Scientist: The target is an HNH nuclease domain-containing protein: MKYAKPKRINQVSKKRQEDNEIYKVIRQEFLSKEYNQKCFIEQCNKQATTIEHTRGRVGYADDWARENGITLFLDVRFWKPCCLEHNLELERNPELSKQYQLSRIHGGKKE

The starting binder is a nanobody, numbered sequentially rather than by an antibody scheme: QVQLVESGGGLVQAGGSLRLSCAASGFTISNDPAHWYRQAPGKEREWVAAIGSSASNIHYADSVKGRFTISRDNAKNTVYLQMNSLKPEDTAVYYCNVLELTPDNYVYSYWGQGTQVTVSA

In silico complex, binder last:
């Protein structure tokens, strides 16, 4: 059994710290929208209180996201409003998670 | 035509103050998150501050806490950054960003062209 080295946890990147702060702002605004008040799961009528990251949190969805530094964590195109119960169930149930995989969304900049 | 225009930059001595403005046209910013970023020469763009629609939804980078204040005036469709106790390391081009959230799963990210802030020792 290999000896595990102690982790140096003080090396959280400045980018990651910044993304966490940005997340706090966007999450609050996202969940405040009238169209995001209910859990997205079909026939669920519970209040949405969390974010389901339908494509995960790591990496980039496309070249646009990469060029703009928008990791999947912050890529609102793939967020869904979710109640806590279903958010936990989606983590535990891969078949349910696959059922709710979003189609590619027309997105990007109006530039 | 959607546009964000930053203004209010300039040259200031260390310890001085500046107020940046970010005026939006072609869309209304009152219900969307707004951010200030900055980029110094040879460095990656870094986040400075963010504001939502609620006064309780304001966050700052550690390097500017207590010195900078982000605010918005929805009647003027404008976001502000009041910068006090400026230091040479605050020298950068400052960019405004607004993230438009929509019900159809589109997300639009608008950027201004930036305004130069230079802080002399």
């Amino acid at each position: 059994m290999k000896y595990a080295k102690p982790k140096r946890i003080n090396q959280v990147s400045k980018k990651r710290q910044e993304d966490n702060e940005i997340y706090k702002v966007i999450r609050q605004e996202f969940l405040s929208k009238e169209y995001n008040q209910k859990c997205f799961i079909e026939q669920c009528n519970k209040q949405a209180t969390t974010i389901e990251h339908t494509r995960g949190r790591v990496g980039y969805a496309d070249d646009w996201a990469r060029e703009n530094g928008i990791t999947l964590f912050l890529d609102v195109r793939f967020w869904k409003p979710c109640c806590l119960e279903h958010n936990l169930e989606l983590e535990r149930n891969p078949e349910l998670s696959k059922q709710y995989q979003l189609s590619r969304i027309h997105g990007g900049k109006k530039e | 035509q959607v546009q964000l225009v930053e203004s209010g930059g300039g040259l200031v001595q260390a310890g001085g103050s500046l107020r940046l403005s970010c005026a939006a046209s072609g869309f209304t910013i009152s219900n969307d998150p707004a951010h200030w970023y900055r980029q110094a020469p040879g460095k990656e763009r870094e986040w400075v501050a963010a504001i939502g629609s609620s006064a309780s939804n304001i966050h700052y980078a550690d390097s500017v806490k207590g010195r900078f204040t982000i605010s918005r005036d929805n009647a003027k469709n404008t976001v502000y950054l009041q910068m006090n106790s400026l230091k040479p390391e605050d020298t950068a081009v400052y960019y405004c960003n607004v993230l438009e959230l929509t019900p159809d799963n589109y997300v639009y990210s608008y950027w201004g062209q930036g305004t130069q802030v230079t802080v002399s020792a």

How does it sit?

Colleague: The structures and binding effects here are all computed, not measured. The nanobody lies along a target helix. Its framework E46 pairs with target K14, W47 rests on E18, E21 and I22, and CDR1 and CDR2 cover V25, I26 and E29. In CDR3, L101 nestles among target E29, F30, K33 and V76.

Scientist: Does N31->E + S109->Q push affinity up or down?

Colleague: Neither direction, the predictions suggest. Binder residue 31 hydrogen-bonds to target K33 through its backbone, which either side chain allows, and Q109 only grazes target W64 and I70. The starting design remains the incumbent, our best so far.

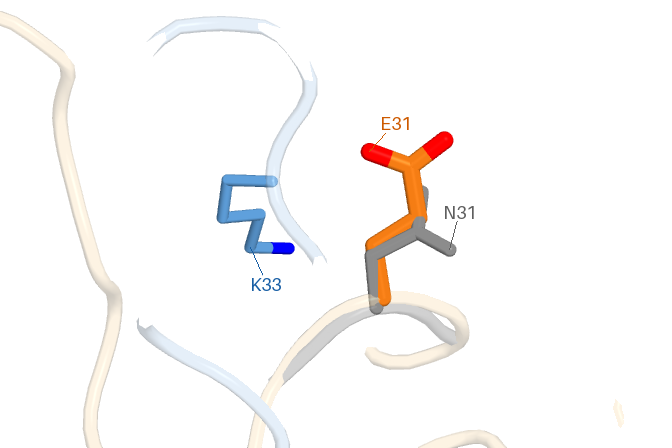
N31->E beside target K33, with the old side chain gray, the new one orange and target residues blue. The close-ups each come from a single predicted structure, whose polar contacts are dashed; the discussion ignores those that don't recur across predictions.

Scientist: Would P33->K + Y106->H hurt how the binder sticks?

Colleague: Yes, it's predicted to hurt badly, leaving no reliable binding arrangement. P33 sits against target I26 and E29, while Y106 has no settled contact. Lysine may fit poorly against the helix, but the swaps aren't separated.

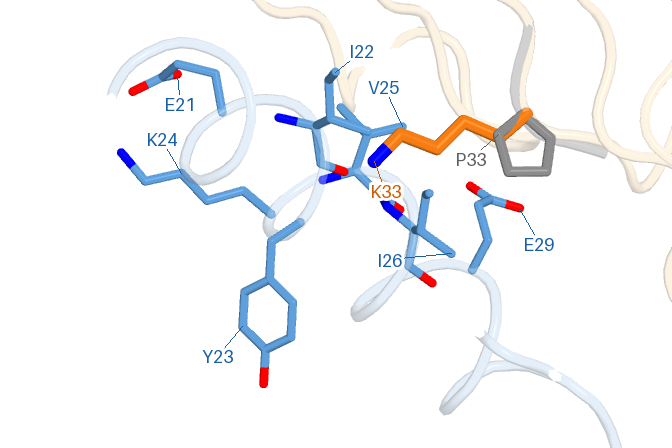
P33->K laid onto the incumbent's pose, near target V25, I26 and E29.

Scientist: With N31->D + P103->E + Y106->F, would you call the binder stronger or weaker?

Colleague: Neither; it's modelled as comparable. D31 gives up the backbone bond to target K33, E103 leans on target Y35 as proline does, and F106 just brushes target H106. That backbone bond seems dispensable.

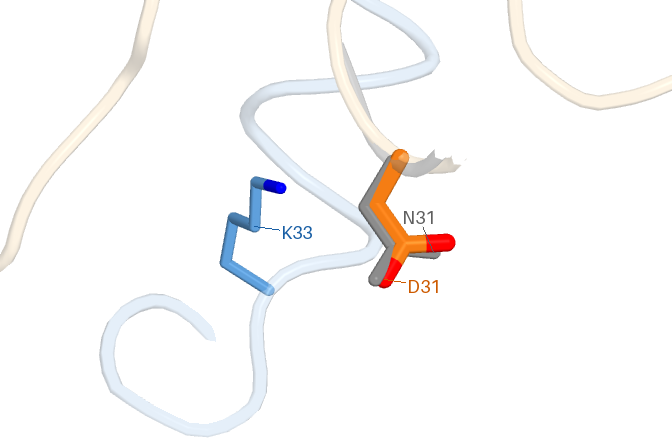
N31->D beside target K33.

Scientist: Would P33->N + I51->A + G52->Y hold the target more firmly?

Colleague: No, far less firmly, by prediction, and its placement becomes uncertain. Binder G52 lies just off target V25 and E29. Glycine has no side chain, so tyrosine may find no room, though the other swaps could contribute.

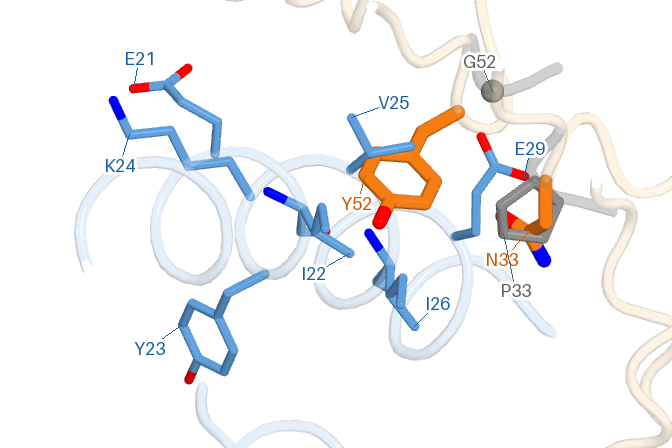
G52->Y and P33->N laid onto the incumbent's pose, near target V25, I26 and E29.

Scientist: What's your verdict on G52->R + E100->I + P103->R: help, hindrance or neither?

Colleague: A large predicted hindrance, with no trustworthy pose. Crowding at binder position 52 is again plausible, although replacing P103, which rests on target Y35, might also loosen CDR3.

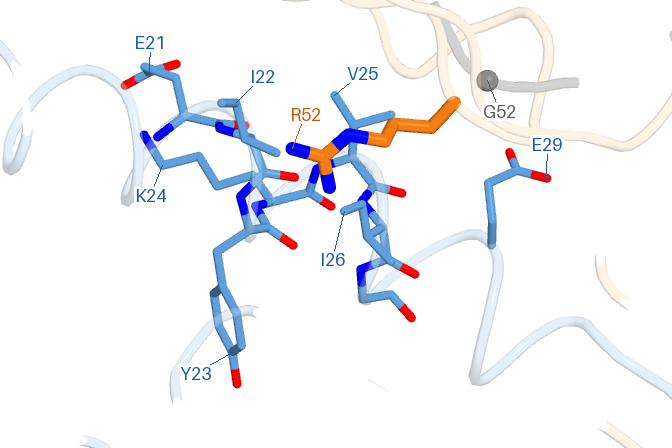
G52->R laid onto the incumbent's pose, near target V25, I26 and E29.

Scientist: Is the G52->V + L101->V + Y110->D candidate a weaker or stronger partner?

Colleague: Much weaker, it's predicted, and it cannot be placed with confidence. Even valine may be too big at binder position 52, and shortening L101 could withdraw it from target F30 and V76.

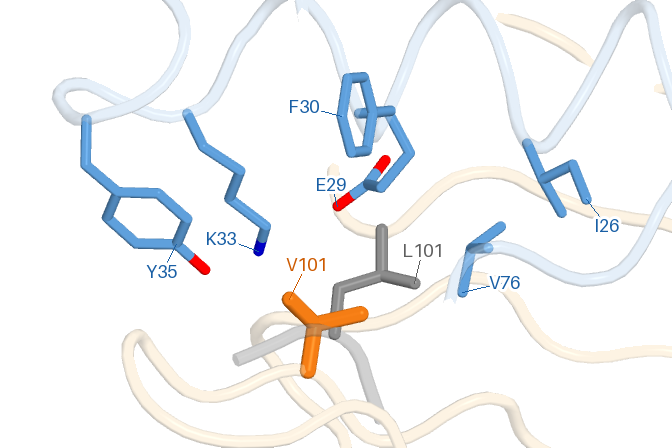
L101->V among target E29, F30, K33, Y35 and V76.

Scientist: I'd welcome your opinion on whether T102->L moves affinity up or down.

Colleague: Up, in the predictions. T102 hardly reaches target Y35, whereas L102 hydrogen-bonds to it through the binder's backbone. Leucine's side chain can't make that bond, so it probably helps by adjusting the loop's shape. This candidate becomes the incumbent.

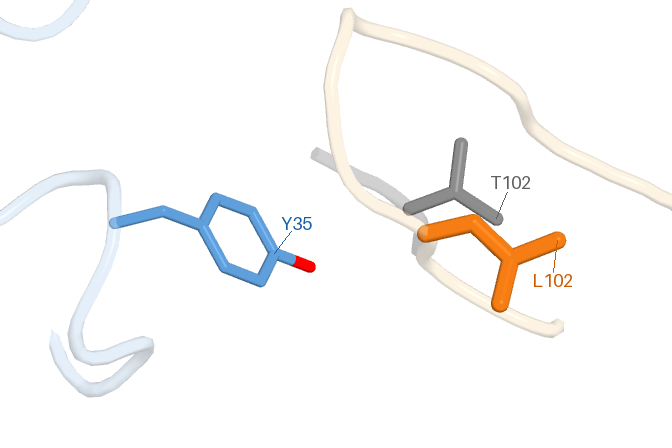
T102->L beside target Y35.

Scientist: Would P33->Q hurt binding?

Colleague: No, no real effect is expected. Glutamine keeps target I26 and E29 and adds V25, but other contacts go, including binder D32's salt bridge to target K33. The changes may cancel, and proline stays.

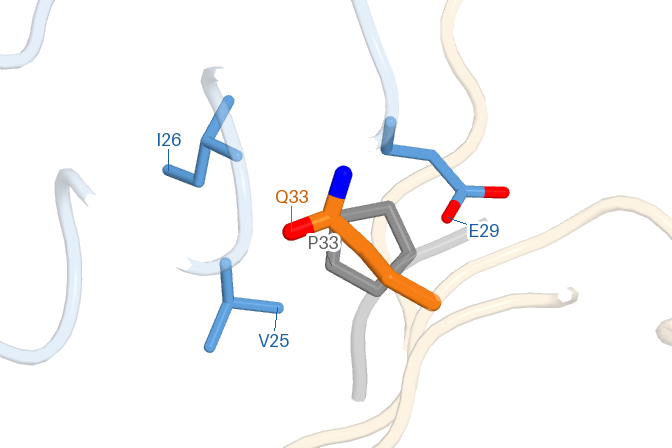
P33->Q against target V25, I26 and E29.

Scientist: If N57->Y + L101->F were made, would the binder be stronger or weaker?

Colleague: Weaker, as modelled. F101 keeps leucine's contacts and adds target I26, which binder H35 leaves. Y57 trades asparagine's hydrogen bonds to target E29 and the V25 backbone for one to Q28. That trade may be the cost, though neither swap is isolated.

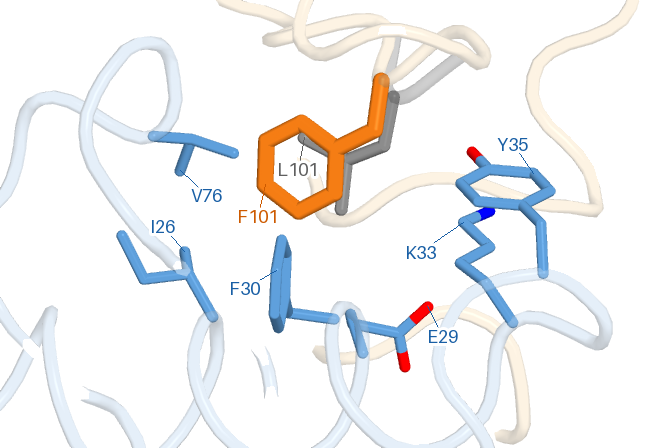
L101->F among target I26, F30, Y35 and V76.

Scientist: With P33->I + S109->F, would the binder hold on more firmly?

Colleague: Yes, more firmly, by prediction. I33 keeps proline's contacts with target I26 and E29. Where serine meets only target W64, F109 also covers N68 and I70, and binder R45 gains a bond to the N68 backbone. An aromatic ring suits this largely nonpolar patch, perhaps outweighing lost polar contacts to target K33 and E29. Either swap could be responsible, and both carry forward.

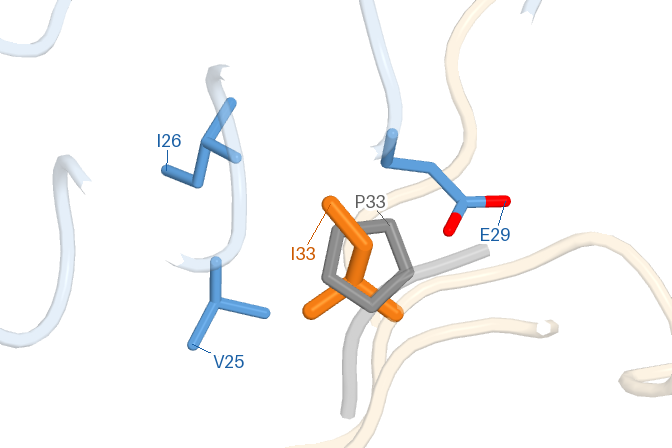
P33->I against target V25, I26 and E29.

Scientist: Is T28->D + L99->Q + Y106->R a help, a hindrance or neither?

Colleague: A predicted help, though the contacts don't explain it. D28 has no stable partner, Q99 rests on target I26 as leucine does, R106 merely skims target H106, and some CDR3 packing disappears. All three swaps enter the incumbent.

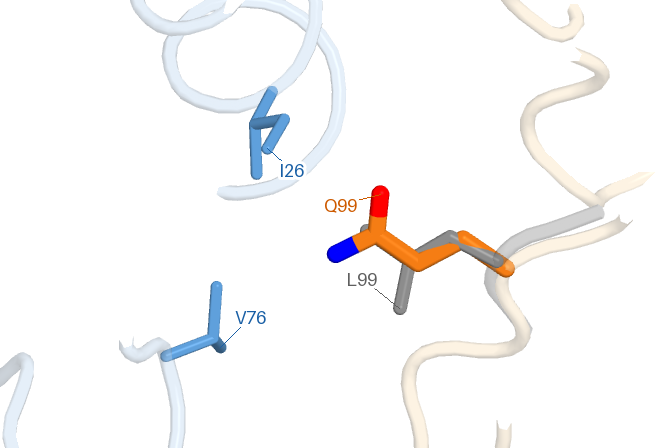
L99->Q near target I26 and V76.

Scientist: Is the N57->M + N105->Y candidate a weaker or stronger partner?

Colleague: Weaker, it appears from the model. In the incumbent, N57 hydrogen-bonds to the target backbone at V25, and N105 does so at V76 and W79. The replacements lose those bonds, although Y105 still bonds to target K80. Asparagine's short amide probably fits the backbone in a way these larger side chains can't.

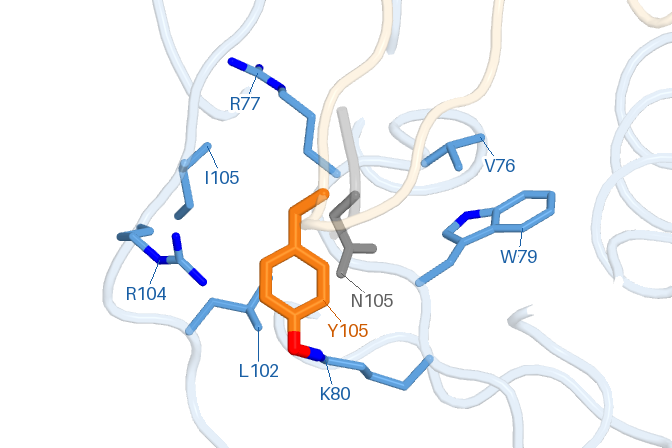
N105->Y near target V76, R77, W79 and K80.

Scientist: Does N57->H + P103->L + N105->D send affinity up or down?

Colleague: Sharply down, as computed. L103 stays on target Y35, but H57 loses the bond to the target's V25 backbone, and D105 drops its hydrogen bonds and scarcely meets target R77. Aspartate has asparagine's size but lacks its donor group, which may be what this site needs.

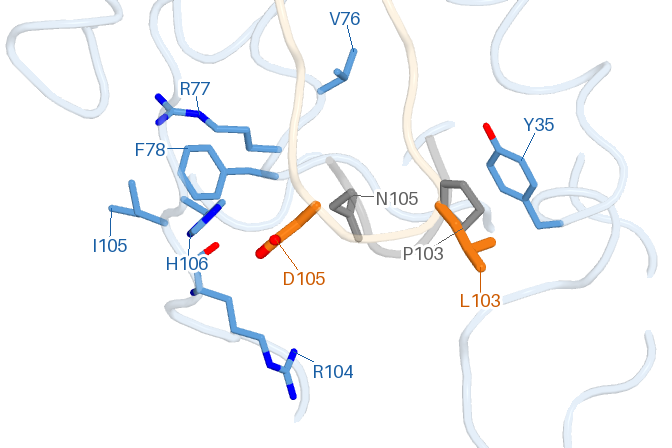
N105->D and P103->L near target Y35, V76 and R77.

Scientist: Would I33->Y + R106->L + V107->R hurt the binder's grip?

Colleague: Yes, it's predicted to hurt a great deal. Y33 keeps isoleucine's partners, and L106 has no lasting contact. R107 bonds to the target's L74 backbone but loses valine's backbone pairing with target G108. Binder Q99 also leaves target I26, and N105 loses its bond to V76, suggesting a disturbed CDR3.

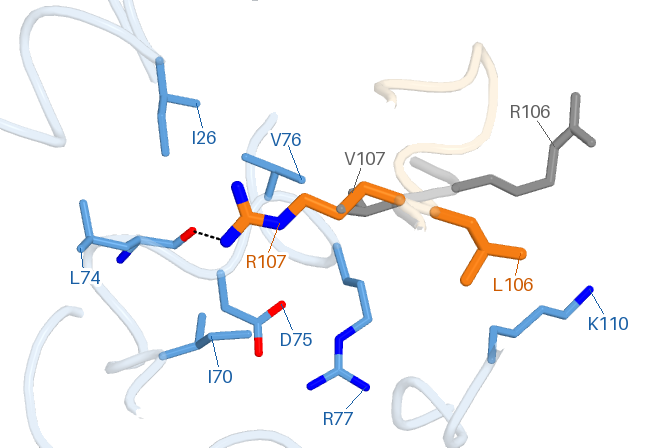
V107->R and R106->L near target L74, V76 and R77.

Scientist: Would you call A50->N + G52->K + N57->D stronger or weaker?

Colleague: Far weaker in prediction, with no dependable pose. All three binder positions face target V25, so added bulk and charge beside that nonpolar side chain may be hard to accommodate.

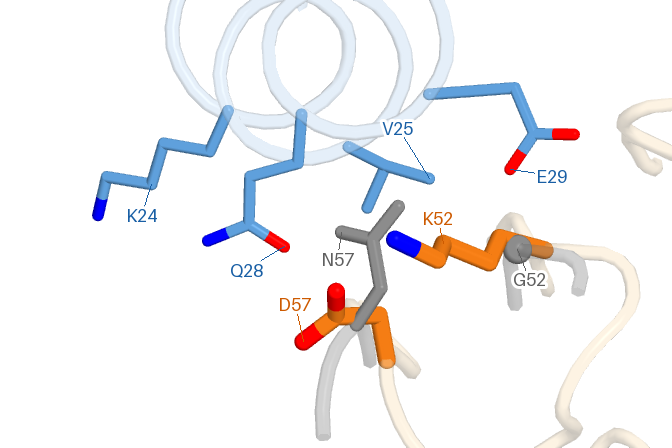
N57->D and G52->K near target K24, V25, Q28 and E29.

Scientist: Would I33->L + L101->R + V107->F give a firmer hold?

Colleague: No, a looser one is expected. L33 shifts from target E29 toward V25, and F107 reaches target W64 but loses the G108 pairing. R101 gains bonds to the target backbone, yet leaves target F30 and brings its positive charge near K80. The new bonds apparently don't repay those costs.

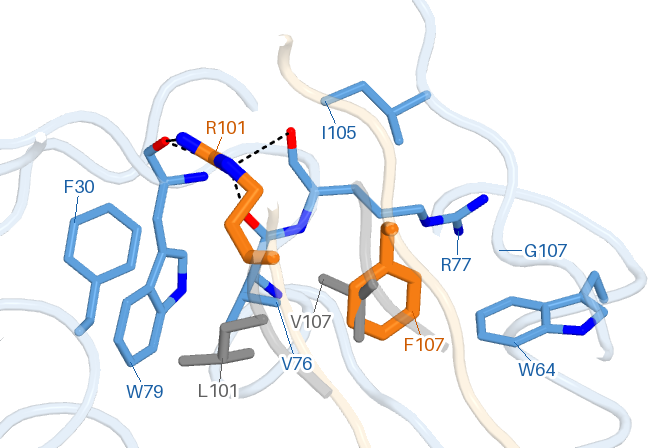
L101->R and V107->F near target F30, W64, V76 and W79.

Scientist: Could you give me your verdict on V107->S?

Colleague: Neither help nor hindrance, by prediction. Serine loses the pairing with target G108 and most contact with V76, so losing that pairing alone is unlikely to explain the setbacks involving arginine and phenylalanine here. The incumbent keeps valine.

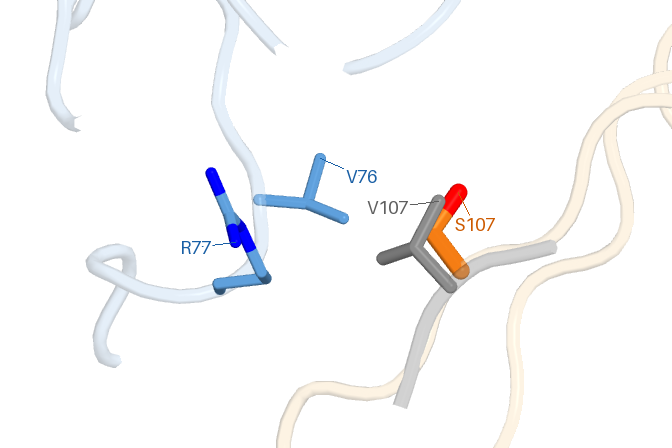
V107->S beside target V76 and R77.

Scientist: Which design comes out best overall?

Colleague: The one carrying T28->D + P33->I + L99->Q + T102->L + Y106->R + S109->F, predicted to bind far better than the start, with a confidently modelled interface: QVQLVESGGGLVQAGGSLRLSCAASGFDISNDIAHWYRQAPGKEREWVAAIGSSASNIHYADSVKGRFTISRDNAKNTVYLQMNSLKPEDTAVYYCNVQELLPDNRVYFYWGQGTQVTVSA

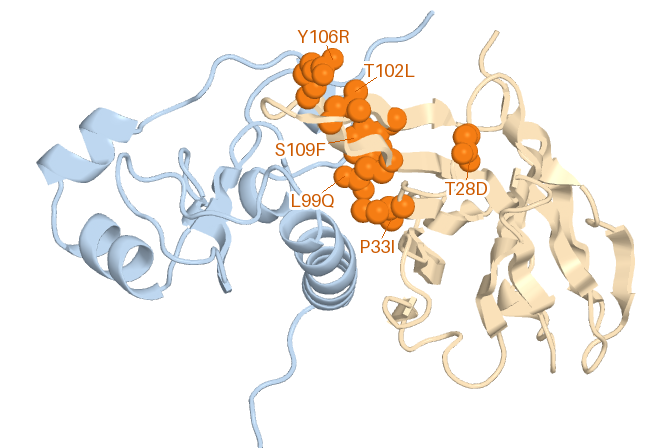
The final complex, with the target pale blue, the binder pale orange and side chains that differ from the start as orange spheres.

Scientist: So what does this target want from a binder?

Colleague: Along the target helix, the predictions favor a close fit: isoleucine at binder position 33 against I26, glycine at 52, and asparagine at 57 bonding to the V25 backbone. Binder E46, W47, S53 and H59 also hold that helix, though no candidate varies them.

In CDR3, they favor leucine at 101 against target F30 and V76, leucine at 102 with its backbone bond to Y35, asparagine at 105 for the V76 and W79 backbone, and phenylalanine at 109 over W64 and I70. Only the gain at 102 is isolated; the other preferences are inferred from combined swaps.

Binder positions 31, 103 and 107 tolerate some change. The predictions argue against enlarging G52, replacing the asparagines at 57 and 105, or putting a positive charge at 101 near target K80.